Biochemist: A tryptophan stands out on the binding surface of this target, a nuclear transport factor 2 family protein from Fulvivirga.

The target reads: MDTLSDIAVADKFYESFARRDIDGMLSCYHDDVTFEDPAFGKLTGSKAHNMWRMLLQQGDAGLKITHTTPIVKNDKVVTNWEAHYKFSKTGRQVHNIITANMIIKDGKIIDHKDAFDIWRWSRMALGTTGLLLGFTPLVKNKIRSQALKALKKFESQQ

The starting 64-residue minibinder reads: MTAFERLAKAIDKAVDNGEPATPEIMDLIREFLNSPDEEDDDVTPWDLMYFLQRYLRLIEISAQ

Predicted starting complex, target first:
């Protein structure tokens, strides 16, 4: 791992994202990249590339992306990034904070995992909390199904 | 309003007020899970990411 070079790749990815420069973003990706996030689950290769194309196309005009200086931790490049945008169903201005973990090989991102805020579940699940936790796999699966459907639709229109 | 929209608004209200999930929210989750995916053809991936973040926040609030 060349630490400075790998940090520069991650930095370029998010600088390109902030400019809505899709070609700059995808130039950082290996052709066979594996991407994972809470909504889409795991995507590989062209599906990961098309997911970013779709996100930039469907992001509202006020989409603002910022990121922290990437750091190397446990042989991964870790970057915290933020998105400010409008939730289309209510017009609410929203702020997502995401932690990205990247594995970079030969100057290309080959593995990229996004996760929302770190939190712990340490409590017994009583009443509505227990039901909510029980629904969670089903909710996540339905969200993934809808996200993958949107990606398929985008790909069919390319 | 679609099942997704009703659920998203109820979750937002609960999270904004720091309130745990209610039986009413559980009914809305069941309605969403049973709704056809075609009902939400205009929902963007950005909307889905926001919804999931708020849903997970509600779990955190409800577990306290």
């Amino acid at each position: 791992m060349d630490t400075l070079s790998d940090i520069a790749v991650a930095d370029k990815f998010y600088e390109s994202f902030a400019r809505r420069d899709i070609d700059g973003m995808l130039s950082c990706y290996h052709d066979d990249v594996t991407f994972e996030d809470p909504a889409f689950g795991k995507l590989t290769g062209s599906k990961a590339h098309n997911m970013w194309r779709m996100l930039l196309q469907q992001g509202d005009a006020g989409l603002k992306i910022t990121h922290t200086t990437p750091i190397v931790k446990n042989d991964k490049v870790v970057t915290n990034w933020e998105a400010h945008y409008k939730f289309s169903k209510t017009g609410r201005q929203v702020h997502n904070i995401i932690t990205a973990n990247m594995i970079i090989k030969d100057g290309k991102i080959i593995d990229h995992k996004d996760a929302f805020d770190i939190w712990r579940w340490s409590r017994m699940a009583l009443g509505t909390t227990g039901l909510l936790l029980g629904f969670t796999p089903l909710v996540k699966n339905k969200i993934r199904s809808q996200a993958l459907k949107a990606l398929k639709k985008f790909e069919s229109q390319q | 309003m679609t099942a997704f929209e009703r659920l998203a608004k109820a979750i937002d209200k609960a999270v904004d007020n720091g309130e745990p999930a209610t039986p009413e929210i559980m009914d809305l989750i069941r309605e969403f899970l049973n709704s056809p995916d075609e009902e939400d053809d205009d929902v963007t991936p950005w909307d889905l990411m926001y919804f999931l973040q708020r849903y997970l926040r509600l779990i955190e609030i409800s577990a306290q």

Structural biologist: That is target W121, which lies against binder I59. Elsewhere, binder W46 nestles among target F17, L55 and Y85. All structures and outcomes here come from computation, not measurement.

Biochemist: What does Y55P do, in the binder's loop after helix 3?

Structural biologist: The modelled interaction gets weaker. Tyrosine touches target L132, T136 and V139 and hydrogen-bonds to the first two. With proline, the binder cannot be placed reliably.

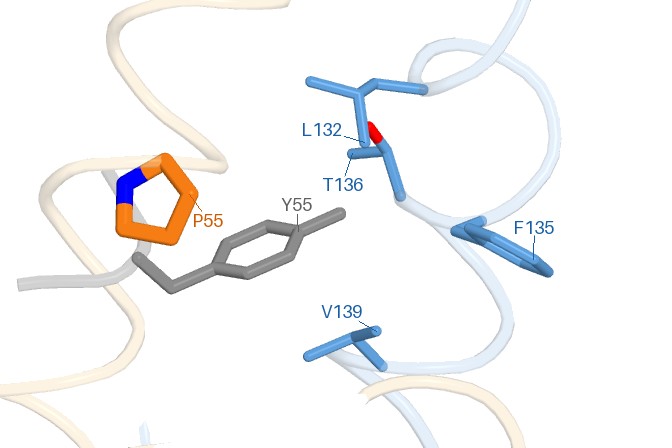
Y55P is shown with the old side chain gray, the new one orange, and target L132, T136 and V139 blue. Dashes in these pictures mark polar contacts in a single prediction; only those that persist from model to model count as bonds in the text.

Biochemist: And M26I, in helix 2?

Structural biologist: It is a predicted gain and becomes the running best. Both side chains meet target T128, L131, L132 and F135, so the stiffer isoleucine may simply suit this greasy patch.

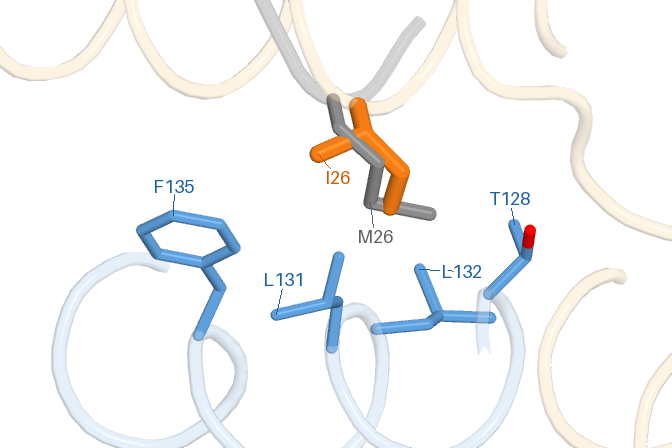
M26I appears beside target T128, L131, L132 and F135.

Biochemist: What about Y50F in helix 3, with L58F and E60D in helix 4?

Structural biologist: That variant is a poorer predicted binder. Binder position 50 loses its hydrogen bond to target R92 and its contact with Y85. Position 58 stays on target L132, and 60 reaches W119. The missing hydroxyl could matter, but no swap is isolated.

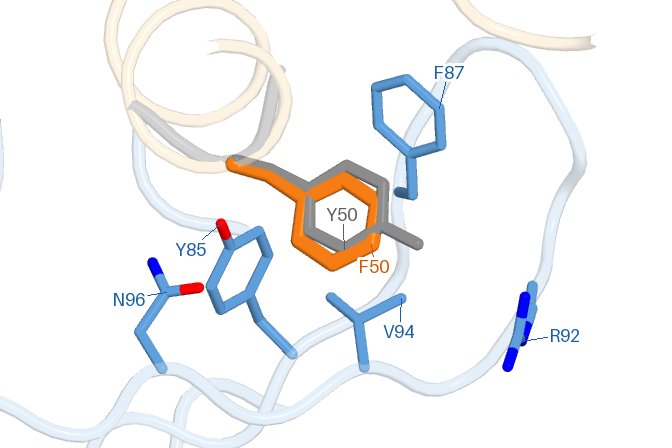
Y50F is drawn with target Y85, F87, R92 and V94.

Biochemist: How does L52F fare, at the end of helix 3?

Structural biologist: It brings a predicted loss. Leucine fits against target P38 and A39, whereas the variant has no dependable placement. The ring may be too bulky.

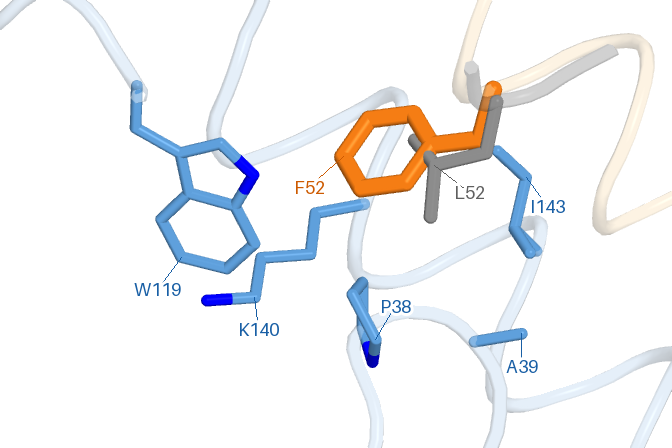
L52F is shown near target P38 and A39.

Biochemist: Suppose F32W, F51L and E60I come together, across helices 2 to 4?

Structural biologist: The modelled interaction gets far weaker. Beforehand, binder F32 and F51 both contact target I143, while E60 only grazes target W121. The new arrangement is uncertain, and blame cannot be divided.

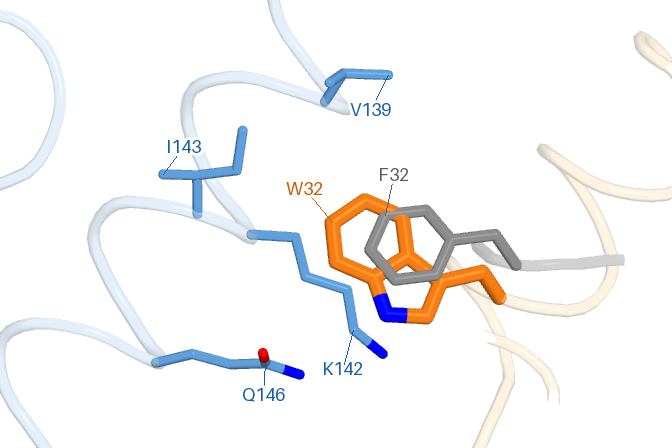
F32W appears with target V139, K142 and I143.

Biochemist: And R30D and F32E in helix 2, plus T44N in the following loop?

Structural biologist: This is a predicted loss, with no trustworthy docking. Binder R30 and T44 hardly engage the target, so trading the ring against target K142 and I143 for a charge is a plausible, unproven cause.

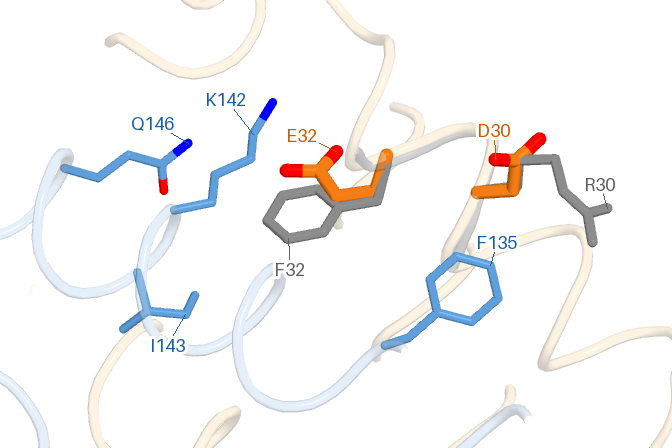
F32E and R30D are laid onto the earlier pose beside target F135, K142 and I143.

Biochemist: What happens with Y55F?

Structural biologist: Predicted binding is about level, and the running best stands. The ring still meets target L132, T136 and V139, suggesting that the lost hydrogen bonds add little.

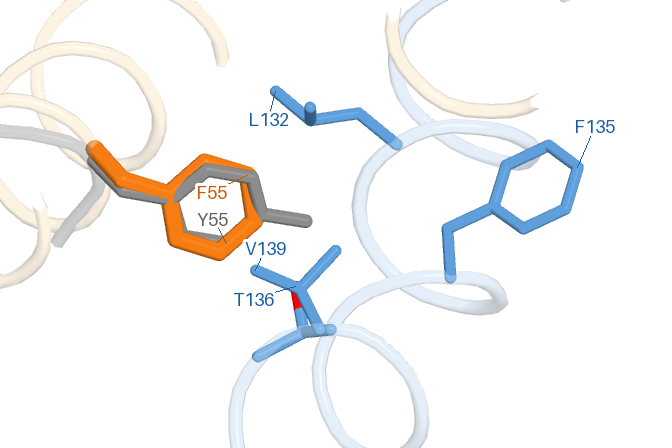
Y55F is drawn beside target L132, T136 and V139.

Biochemist: What about F32W alone?

Structural biologist: It makes a better predicted binder and is kept. The larger ring exchanges target I143 for V139 and stays against K142, which its backbone now hydrogen-bonds. The earlier loss with this swap therefore probably involves F51L or E60I.

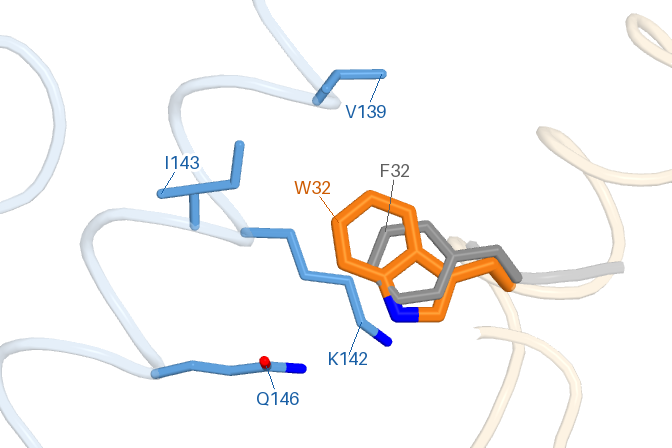
F32W is shown with target V139, K142 and I143.

Biochemist: And Y55P on this background?

Structural biologist: The modelled interaction weakens. Proline makes no lasting contact, and apparently nothing compensates for removing the ring from target L132, T136 and V139.

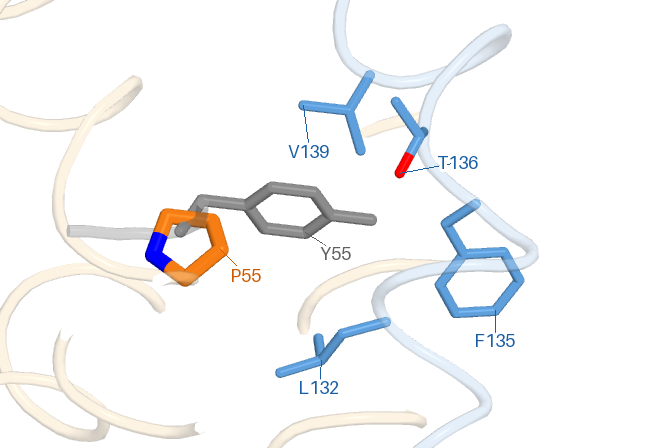
Y55P appears near target L132, T136 and V139.

Biochemist: What does D27F do, in helix 2?

Structural biologist: The prediction is essentially unchanged, so the swap is not kept. Neither side chain consistently reaches the target.

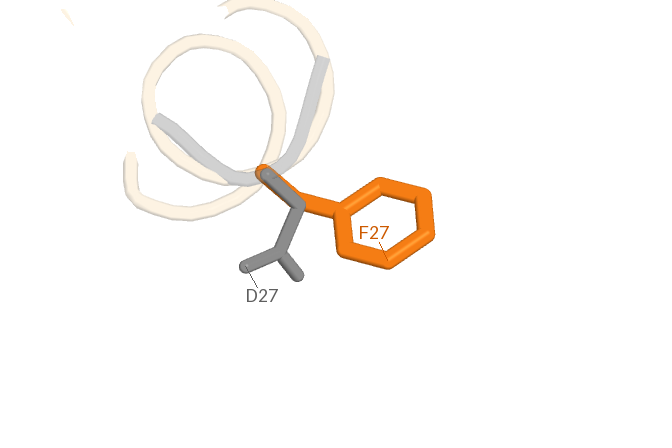
D27F is shown with no target residue close enough to draw.

Biochemist: How about D16Y in helix 1, P23T in helix 2 and E38Q in the long loop?

Structural biologist: Together they give a predicted loss. Binder position 16 gives up its salt bridge to target R92, 23 moves from target T128 to R123, and 38 stays marginal. The binder shifts and helix 1 loses contact with target F87 and K89, which may contribute.

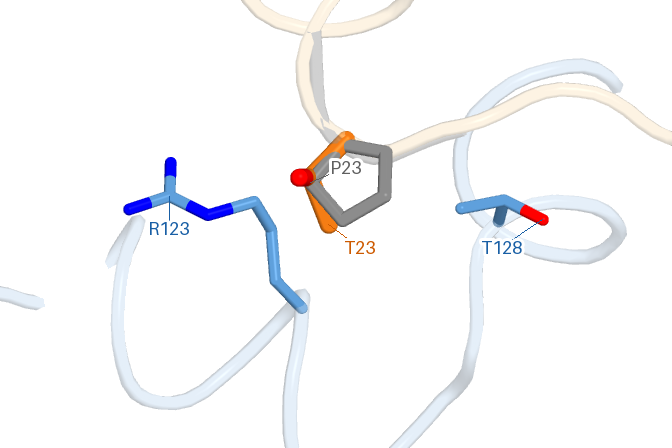
P23T appears with target R123 and T128, the old binder laid onto the new pose.

Biochemist: And A8S in helix 1, with R57Q and I59L in helix 4?

Structural biologist: The result is a poorer predicted binder. Serine retains target F87, and position 57 loses a faint touch on target W119. Position 59 keeps target L132 and L133 but drops W121 and T136, possibly the costliest change.

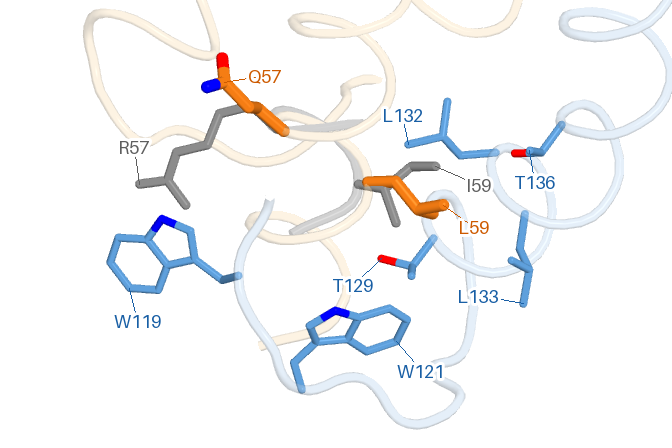
I59L and R57Q are drawn with target W119, W121, L132 and T136.

Biochemist: What about L48I, in helix 3?

Structural biologist: The predicted loss is large. Both isomers contact target I143, Q146 and A147, so those contacts do not explain it. Branching nearer the backbone might disturb the helix or its fit.

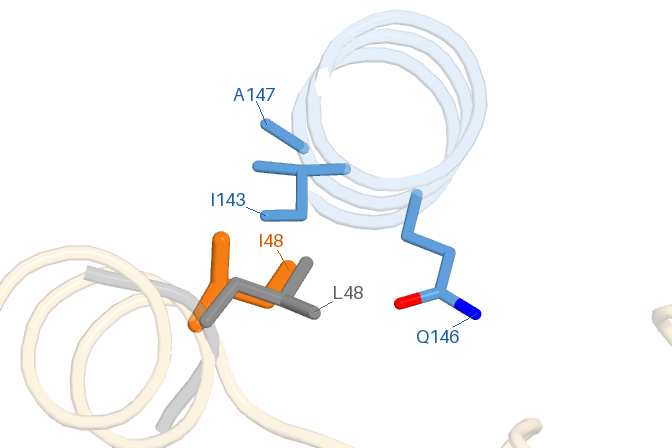
L48I appears with target I143, Q146 and A147, the old binder laid onto the new pose.

Biochemist: What comes of combining L52A, Y55P and I59V?

Structural biologist: The modelled interaction gets stronger, and all three carry forward. The binder shifts, with A52 against target I118 and hydrogen-bonded, backbone to backbone, with target W119 and R120. Binder P55 and V59 make little contact. A smaller residue at 52 may let the backbones approach and make the tyrosine dispensable, though no variant separates these effects.

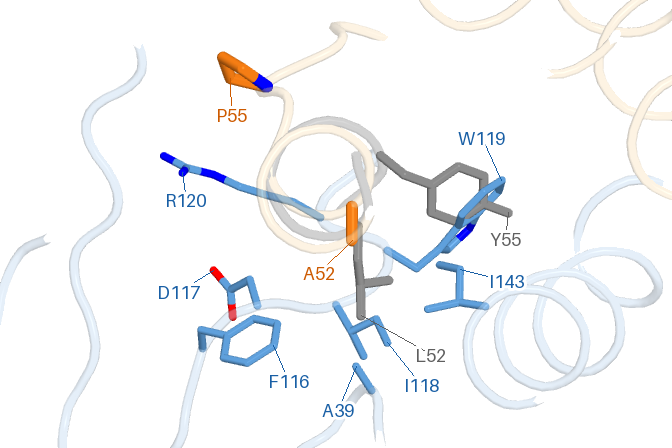
L52A and Y55P are shown with target I118, W119 and R120.

Biochemist: And F4Y and I11T in helix 1, with A52V?

Structural biologist: Predicted binding weakens. Tyrosine keeps target F87 and adds K89, but threonine loses target W121. Valine touches target F116 and I118 without alanine's backbone hydrogen bonds. Either loss could be responsible.

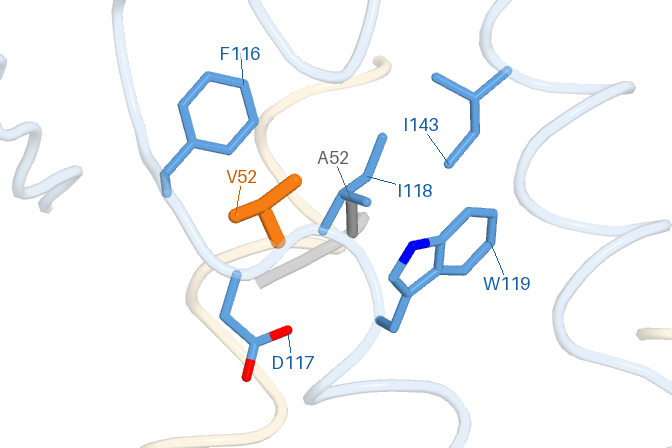
A52V is drawn beside target F116, I118 and W119.

Biochemist: What about Y50H, with R54M and P55R in the adjoining loop?

Structural biologist: That is a far poorer predicted binder, with no reliable placement. In the running best, Y50 contacts target F87, R92 and V94, binder R54 bonds through its backbone to target W121, and binder P55 skims target R120. Disturbing that cluster is a possible explanation.

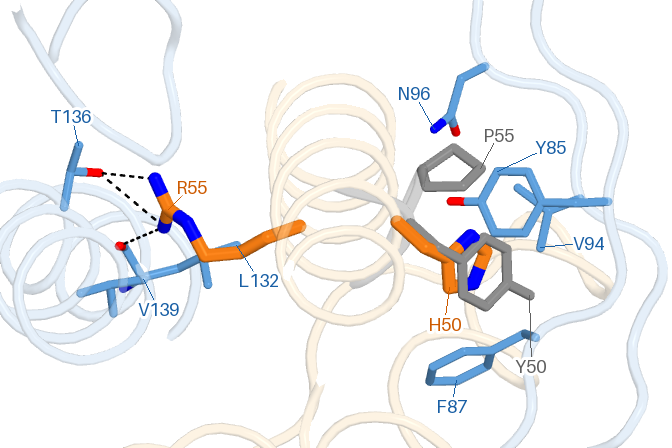
Y50H and P55R appear with target Y85, F87, V94 and L132.

Biochemist: And D27F with the loop swaps D41G and L56D?

Structural biologist: They yield a predicted gain and are kept. Local contacts do not explain it: binder F27 stays unengaged, G41 forfeits salt bridges to target K149 and K153, and position 56 leaves target W121. The benefit may lie in a shifted pose, where binder I11 gains target S122 and A125, and binder D12 hydrogen-bonds to target W121.

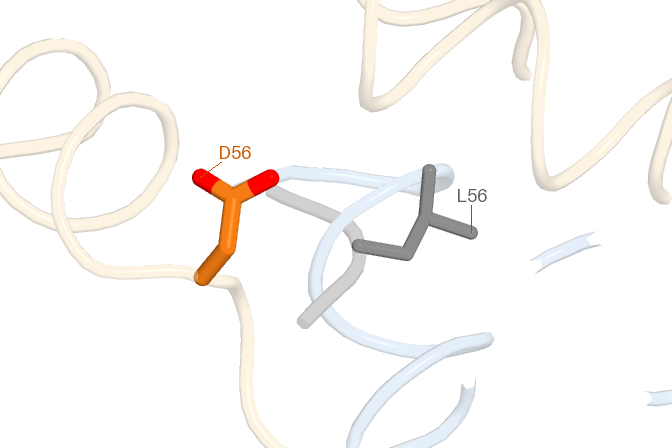
L56D is shown with the old binder laid onto the new pose and no target residue close enough to draw.

Biochemist: Which design comes out best, and what does this target want?

Structural biologist: That last variant, a far better predicted binder than the start, carries M26I, D27F, F32W, D41G, L52A, Y55P, L56D and I59V.

It reads: MTAFERLAKAIDKAVDNGEPATPEIIFLIREWLNSPDEEDGDVTPWDLMYFAQRPDRLVEISAQ

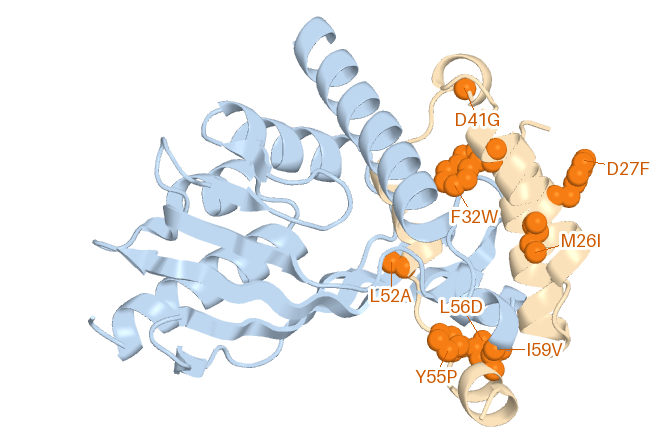
The whole final complex shows the target pale blue, the binder pale orange, and side chains that differ from the start as orange spheres.

Structural biologist: The predictions favor a hydrophobic binder face, with isoleucine at 26 against target F135, tryptophan at 32 by target V139 and K142, and leucine at 48 against target I143 and A147. Binder W46 fills its pocket, though no swap tests it, while Y50 and F51 supply aromatic contacts, tested only in combinations. Around them, acidic binder residues 12 and 16 pair with target R92, and 37 and 40 with target K142.

They also favor alanine at 52, alongside its companion swaps, where the two backbones can hydrogen-bond. They disfavor phenylalanine at 52, isoleucine at 48, and proline at 55 introduced alone.